# Substitutions in an antibody Fv against trigger factor

The surface covered by this antibody lies on the FKBP-type PPIase domain of trigger factor from Prochlorococcus marinus. It consists mostly of loops, rich in glycine, proline and acidic residues, together with a few strands that supply hydrophobic side chains. Nothing here has been assayed, and all effects on binding, like the structures, are a model's predictions.

Target sequence: GDVAVVSFEGKFTDNNSPIEGGNSDSMDIELEKGQMIPGFVEGIIGMNINDEKTVECTFPKDYPQEDARNRKAKFDIKVKDLKTRELP

Starting Fv: VH: QVQLVQSGAEVKKPGASVKVSCKASGYTFIFHSIHWVRQAPGQGLEWMGRIFPKKDTTKYAPRLQDRVTMTRDTSTSTVYMELSSLRSEDTAVYYCARSGLTSMDYWGQGTTVTVSS VL: DVVMTQSPLSLPVTLGQPASISCKSSQSLQLSEGMNLLNWFQQRPGQSPRRLIYWATERASGVPDRFSGSGSGTDFTLKISRVEAEDVGVYYCMQDRQSPYTFGQGTRLEIK

Modelled complex:
Amino acid sequence: GDVAVVSFEGKFTDNNSPIEGGNSDSMDIELEKGQMIPGFVEGIIGMNINDEKTVECTFPKDYPQEDARNRKAKFDIKVKDLKTRELP
Amino acid sequence: QVQLVQSGAEVKKPGASVKVSCKASGYTFIFHSIHWVRQAPGQGLEWMGRIFPKKDTTKYAPRLQDRVTMTRDTSTSTVYMELSSLRSEDTAVYYCARSGLTSMDYWGQGTTVTVSS
Amino acid sequence: DVVMTQSPLSLPVTLGQPASISCKSSQSLQLSEGMNLLNWFQQRPGQSPRRLIYWATERASGVPDRFSGSGSGTDFTLKISRVEAEDVGVYYCMQDRQSPYTFGQGTRLEIK
Repeated sequence: GDVAVVSFEGKFTDNNSPIEGGNSDSMDIELEKGQMIPGFVEGIIGMNINDEKTVECTFPKDYPQEDARNRKAKFDIKVKDLKTRELP
Repeated sequence: QVQLVQSGAEVKKPGASVKVSCKASGYTFIFHSIHWVRQAPGQGLEWMGRIFPKKDTTKYAPRLQDRVTMTRDTSTSTVYMELSSLRSEDTAVYYCARSGLTSMDYWGQGTTVTVSS
Repeated sequence: DVVMTQSPLSLPVTLGQPASISCKSSQSLQLSEGMNLLNWFQQRPGQSPRRLIYWATERASGVPDRFSGSGSGTDFTLKISRVEAEDVGVYYCMQDRQSPYTFGQGTRLEIK
């Protein structure tokens, strides 16, 4: 499966406050098998290198960060690179 | 590139306190939490707690909460961990580690703290 | 606290052969949305820990393809498909499902 290298900035939609750990300059995400906050990976499928998109997610009710539980978030995502994962 | 640089080794007597610094660079400091993890000689890893610099909020391991304090200085992008009332069993390498949506993706080089009489 | 139990604690392996390390938690690490909050770290001699796997199966950036994670709930496995000399070190699992975060005892991998 393909791997997207993304940067992102996340904020809660209710008050636009920053999300703890919700920013990244670079993260590799497997597009078919990868796990992330629900909605995140699904939202970036089909993006090309240098594409930017805002993806809305909802944090799980039992997420470890108490402040994030059940909250809606928006992530501004940029695809920096696309790689093909090779299997042995 | 993300880098966490820790202060140098410390030698302390029982009953004293130690304050270890962790200076962050290569990312936006206030948006990621910093965790502290220690490793006694020949032993495994023990989570001590974390601080989220944007909100200056902390969470400590219950076993240490009476003796540990984590603070930050946003102007220098530095986190501090202070452990008071030191005992010989506090002898360890102390690590800081950054967490985002996923935990402990980058680690500092470690700071050796030796507590001896 | 969630107790993390690794086996084996000592793992001698011949170069080029596979290695497998088990990690079991005393409570489920699975979130209601299906993610498993289990991480694997490698600590080479004299070095800081390095993250290999997060969320049970997701390889961290820069980690070679020979490392893979699997499992769910309470039972997790780290596999190295072909052990290389640079893989010598201690491997730890860690749960970040709930505070306090807890580590397994470590598995020392050695070349025999």

Antibody residues carry HC or LC for the heavy or light chain and are numbered sequentially along each. Residues without a prefix belong to the target. Each design is compared with the parent sequence, the best one so far.

## HC Gly26His and HC Arg50Ala

HC Gly26 in CDR-H1 grazes Asp25, while HC Arg50 in CDR-H2 forms a salt bridge with Glu20. Replacing both gives a large predicted loss, and the Fv can no longer be placed reliably. Alanine cannot form that bridge, and histidine restricts the backbone more than glycine does, but the two effects cannot be separated.

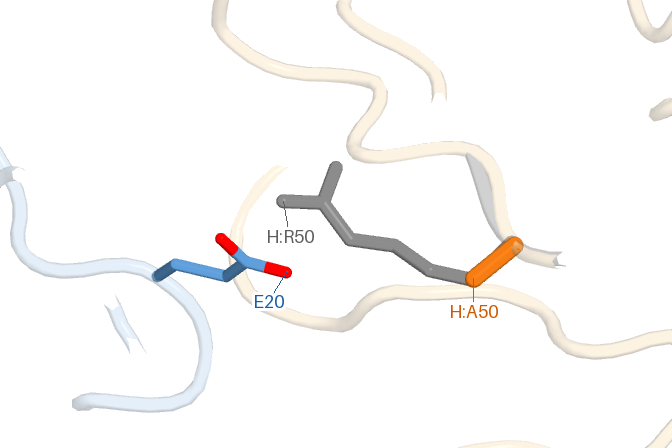
HC Arg50Ala is overlaid on the parent pose beside Glu20, with the old side chain gray, the new one orange and the target blue. The close-ups each come from a single predicted structure, whose polar contacts are dashed; some don't hold up in repeat predictions, and the text doesn't count them.

## LC Gly34His

LC Gly34 in CDR-L1 makes only marginal contact with Gln35. With histidine here, the modelled interface deteriorates sharply and no dependable pose emerges. So small a contact hardly explains the result; the loop may need glycine's size or backbone freedom.

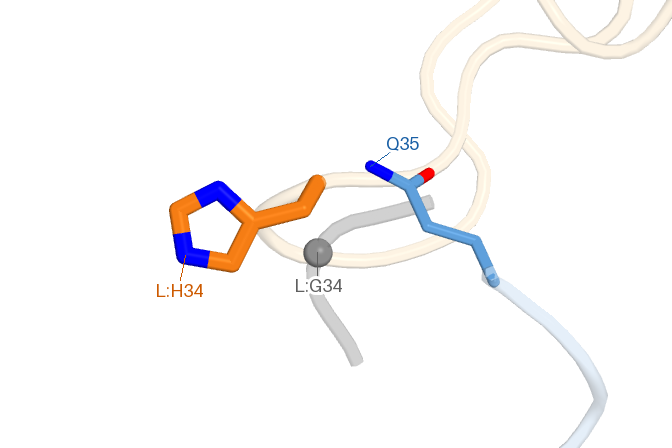
LC Gly34His is shown beside target Gln35.

## HC Phe31Leu

HC Phe31 in CDR-H1 rests against Pro18 and Asn23, and its backbone hydrogen-bonds to that of Gly21. Leucine brings a large predicted gain and enters the parent sequence.

All these contacts persist. Elsewhere, the HC Leu101 backbone gains a hydrogen bond to Tyr63, LC Ser61 settles against Asp28, and LC Asp65 bonds to the Glu86 backbone. The smaller hydrophobic side chain may let the whole Fv seat better.

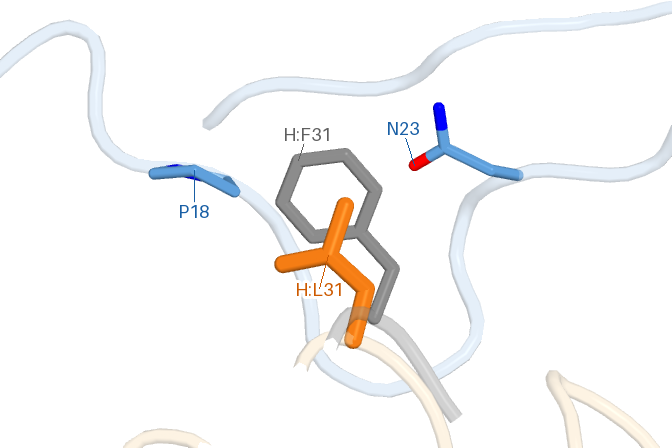
HC Phe31Leu appears with target Pro18 and Asn23.

## LC Ser32Tyr

LC Ser32 in CDR-L1 hydrogen-bonds to Asp62 through both backbone and side chain. Tyrosine is predicted to be very harmful, leaving the pose uncertain. It also has a hydroxyl, but probably holds it too far from the backbone to reproduce serine's paired bonds.

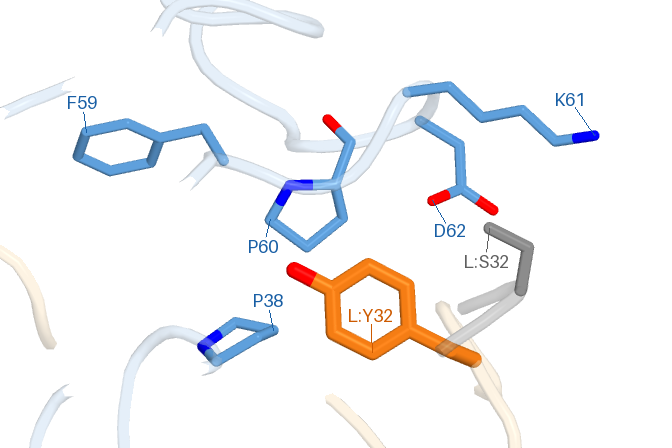
LC Ser32Tyr is overlaid on the parent pose near target Pro38, Pro60 and Asp62.

## HC Arg50Phe

In the current parent sequence, HC Arg50 only brushes Glu20. A large predicted loss follows its replacement by phenylalanine, with no trustworthy placement of the Fv. The faint contact does not account for this. Arginine may offer favorable charge near the acidic target, or support the neighboring antibody loops, and either role would also fit the alanine design.

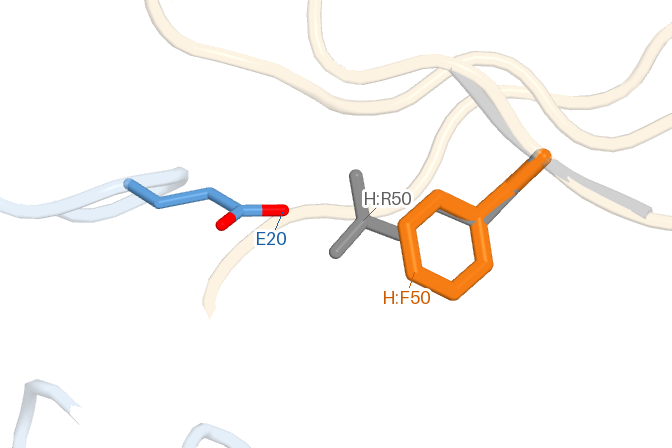
HC Arg50Phe is superimposed on the parent pose beside target Glu20.

## HC Leu31Phe and LC Leu31Lys

HC Leu31 touches Pro18 and Asn23 and bonds to the Gly21 backbone, while LC Leu31 in CDR-L1 lies against Asp62. The modelled interface deteriorates severely when both change, and no reliable pose remains. The HC substitution undoes an earlier gain, so it plausibly contributes, but this design cannot reveal the lysine's share.

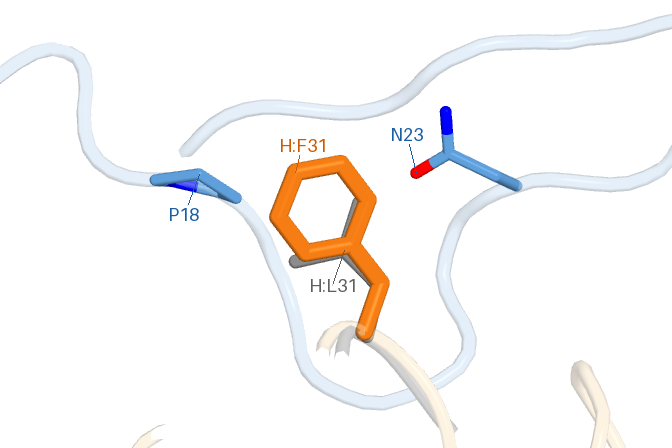
HC Leu31Phe is overlaid on the parent pose with target Pro18 and Asn23.

## LC Ser32Lys

LC Ser32, with its two hydrogen bonds to Asp62, now becomes lysine. The result is a large predicted loss, with the pose unresolved. Although lysine complements aspartate in charge, its long, flexible chain seems a poor replacement for a short, well-placed hydrogen-bond donor.

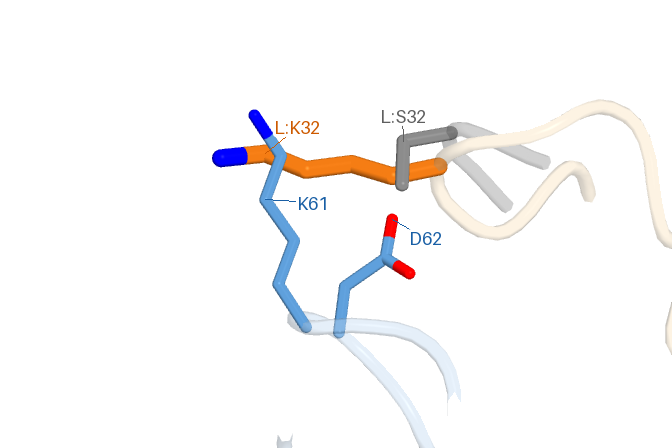
LC Ser32Lys is superimposed on the parent pose near target Lys61 and Asp62.

## HC Phe52Tyr and LC Glu58Asn

HC Phe52 in CDR-H2 leans on Glu20. LC Glu58 in CDR-L2 contacts Gly34 and Gln35 and hydrogen-bonds to the latter's backbone. Together the substitutions are predicted to be very helpful, and both are carried forward.

HC Tyr52 still meets Glu20, and LC Asn58 keeps the Gly34 contact and the hydrogen bond. HC Leu101 picks up Ile37, while LC Met35 reaches Met36 and Pro38. Removing a negative charge that lies near Glu30 in the starting complex may ease repulsion, but neither substitution can be credited alone.

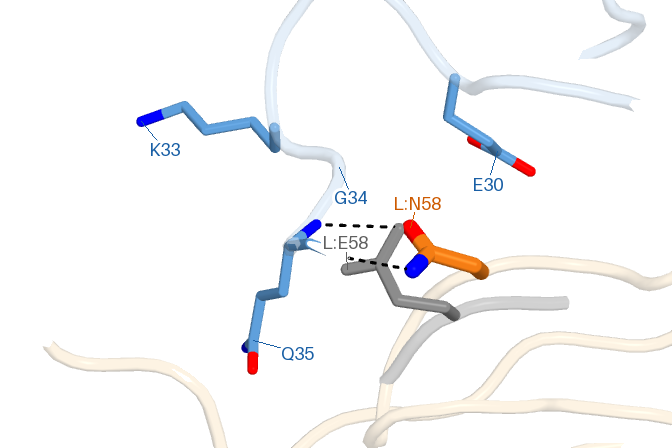
LC Glu58Asn is shown among target Glu30, Lys33, Gly34 and Gln35.

## HC Gly100Tyr and HC Thr102Val

In CDR-H3, HC Gly100 skims Gly21 and HC Thr102 skims Met27. This pair of substitutions produces a large predicted loss.

HC Tyr100 contacts Asp67 and makes a backbone hydrogen bond to Gln65, while HC Val102 just reaches Gly21. LC Met35 gains Ile37, but HC Leu101 loses its packing against Gly21, as does LC Asn58 against Gly34. Added bulk or the missing threonine hydroxyl may disturb how the loop sits.

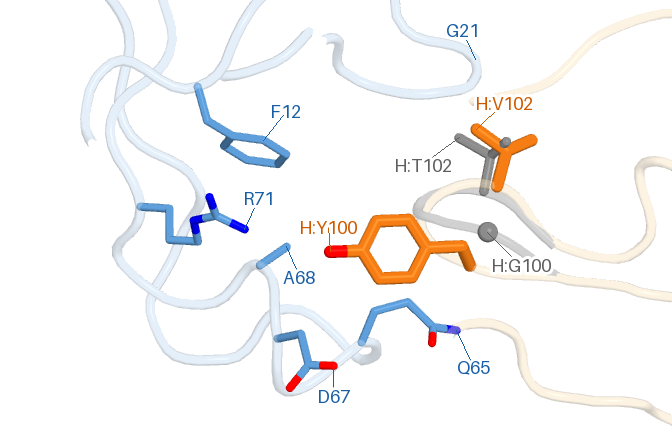
HC Gly100Tyr and HC Thr102Val appear near target Gly21, Gln65 and Asp67, with the parent overlaid on the new pose.

## HC His32Gly and HC Leu101Tyr

HC His32 in CDR-H1 contacts Gly21 and Asn23, bonding to the Asn23 backbone. HC Leu101 in CDR-H3 nestles among Phe8, Gly21, Gly22, Met36, Ile37 and Phe75, with a backbone bond to Gly21. Changing both is predicted to be strongly harmful.

The pose shifts. HC Gly32 makes no stable contact, and HC Tyr101 meets Ile19, Gly21, Gly22 and Phe59, with backbone bonds to Glu20 and Tyr63. CDR-H2 gains contacts with Asp67, but CDR-H1 loses hydrogen bonds to Glu20 and Gly21. A larger, more polar residue may fit the hydrophobic site poorly, though losing the histidine could matter as much.

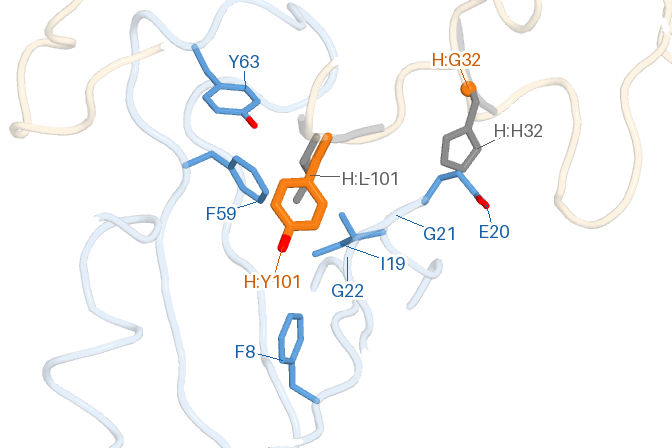
HC Leu101Tyr and HC His32Gly appear near target Phe8, Ile19, Gly21 and Phe59, with the parent overlaid on the new pose.

## HC Gly100Asp

HC Gly100 has only its glancing contact with Gly21. With aspartate, the modelled interface improves, and this design becomes the parent sequence.

HC Asp100 itself scarcely reaches Gly21 and Met27. HC Thr102 gains Met36 and LC Met35 gains Gln35, while HC Leu101 loses Ile37 and LC Leu31 loses Tyr63. Direct contacts do not explain the gain, which may reflect a small adjustment of CDR-H3.

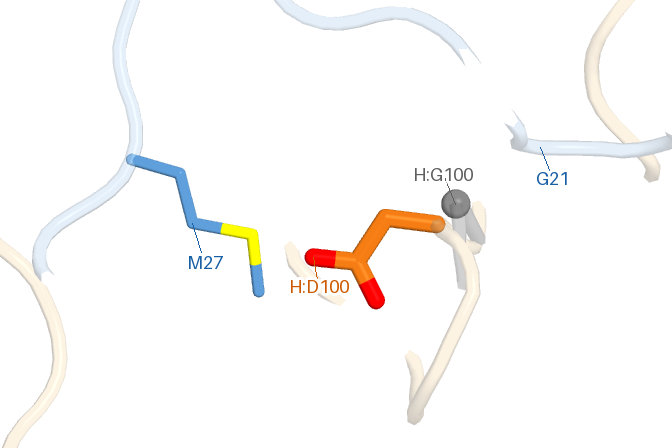
HC Gly100Asp is shown with target Gly21 and Met27.

## LC Leu31Lys

LC Leu31 now sits against Pro60 and Asp62. Lysine alone causes a large predicted loss, and the model finds no convincing pose. Both designs containing this lysine fare badly, suggesting that nonpolar packing matters more here than a positive charge near Asp62.

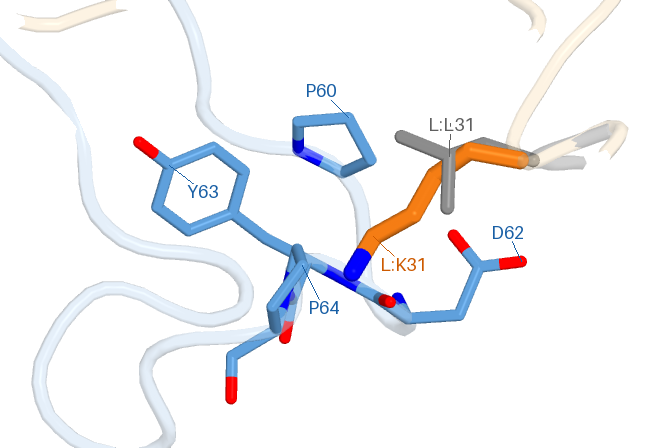
LC Leu31Lys is overlaid on the parent pose beside target Pro60, Asp62, Tyr63 and Pro64.

## LC Ser32Arg

LC Ser32 still holds Asp62 through two hydrogen bonds. On its replacement by arginine, the modelled interface deteriorates greatly.

LC Arg32 instead bonds to the Met36 backbone and lies against Pro38. LC Glu33 loses Pro38, and both HC Leu101 and HC Thr102 lose Met36. The long side chain apparently gives up the Asp62 anchor and disrupts nearby packing.

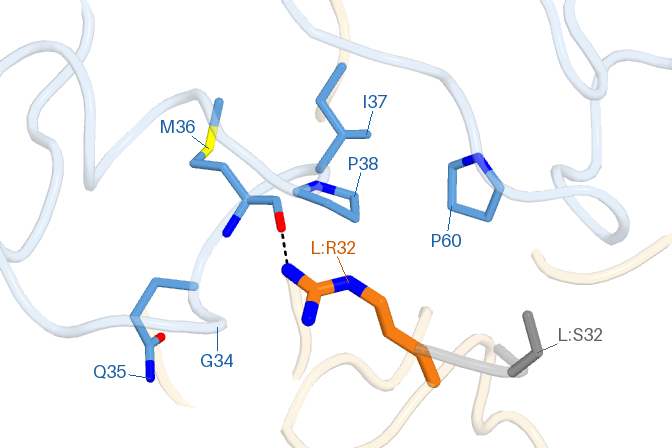
LC Ser32Arg appears near target Met36, Pro38 and Pro60, with the parent overlaid on the new pose.

## HC Leu101Ile and LC Ser32Ile

HC Leu101 contacts Phe8, Gly21, Gly22, Met36, Phe59 and Phe75, while LC Ser32 bonds to Asp62. Isoleucine at both positions is predicted to be harmful.

HC Ile101 retains backbone bonds to Gly21 and Tyr63 and gains Ile37, but no longer packs against Phe8, Gly21 or Met36. LC Ile32 trades the Asp62 bonds for contact with Pro38 and Pro60, both of which LC Glu33 loses. Altered branching in CDR-H3, the missing hydroxyl in CDR-L1, or both could be responsible.

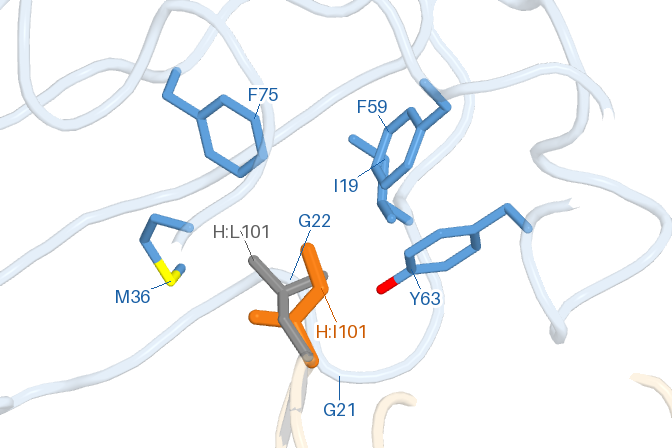
HC Leu101Ile is shown among target Gly21, Gly22, Met36, Phe59, Tyr63 and Phe75.

## LC Met35Tyr

LC Met35 in CDR-L1 lies across Gln35, Met36 and Pro38. Tyrosine gives a predicted loss.

The ring keeps Gln35 and Pro38 but misses Met36. LC Ser61 gains a bond to the Asp28 backbone, yet hydrogen bonds from LC Asn36 to Gln35 and LC Thr57 to Lys33 disappear, and HC Leu101 loses Phe8. Flexible methionine probably follows this surface better than a rigid ring.

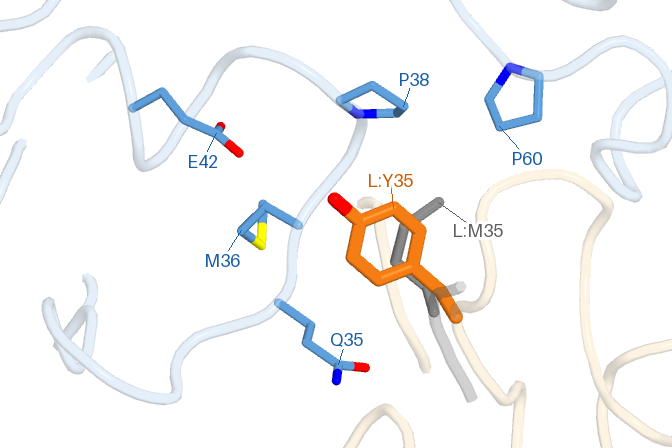
LC Met35Tyr appears with target Gln35, Met36 and Pro38.

## The resulting Fv

The best design carries HC Phe31Leu, HC Phe52Tyr, HC Gly100Asp and LC Glu58Asn. It shows a large predicted gain over the start, and its interface is modelled with confidence.

Final Fv: VH: QVQLVQSGAEVKKPGASVKVSCKASGYTFILHSIHWVRQAPGQGLEWMGRIYPKKDTTKYAPRLQDRVTMTRDTSTSTVYMELSSLRSEDTAVYYCARSDLTSMDYWGQGTTVTVSS VL: DVVMTQSPLSLPVTLGQPASISCKSSQSLQLSEGMNLLNWFQQRPGQSPRRLIYWATNRASGVPDRFSGSGSGTDFTLKISRVEAEDVGVYYCMQDRQSPYTFGQGTRLEIK

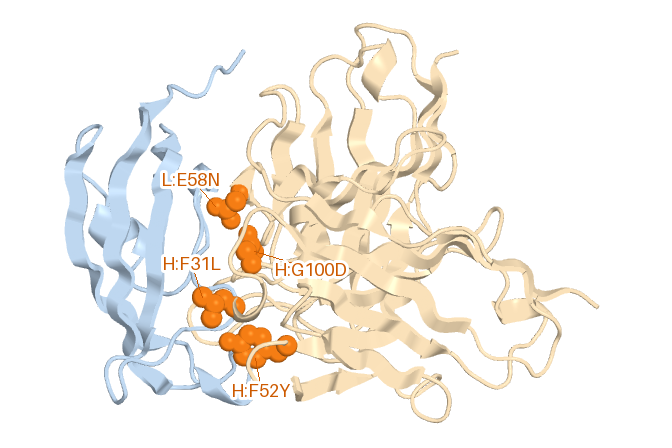
The whole complex shows the target in pale blue and the Fv in pale orange, with the substituted side chains as orange spheres.

## What this target wants from a binder

The predictions favor leucine at HC 101, reaching Phe8, Met36, Phe59 and Phe75 while its backbone bonds to Gly21 and Tyr63. Along the target loop from Pro18 to Asn23, they favor leucine over phenylalanine at HC 31, and the best design keeps hydrogen bonds from HC His32 and HC Ser33. HC Arg50 and HC Asp100 are preferred despite little direct contact.

In CDR-L1, the favored arrangement is nonpolar leucine at LC 31, a small serine bonding to Asp62 at LC 32, glycine at LC 34 and flexible methionine at LC 35. Aromatic HC Tyr52 and neutral LC Asn58 are supported only as a pair.

The predictions argue against lysine at LC 31 and lysine or arginine at LC 32, even with an aspartate nearby. They also disfavor the rings tried at HC 50, LC 32, LC 34 and LC 35, and generally favor preserving the existing anchors over trading them for new contacts.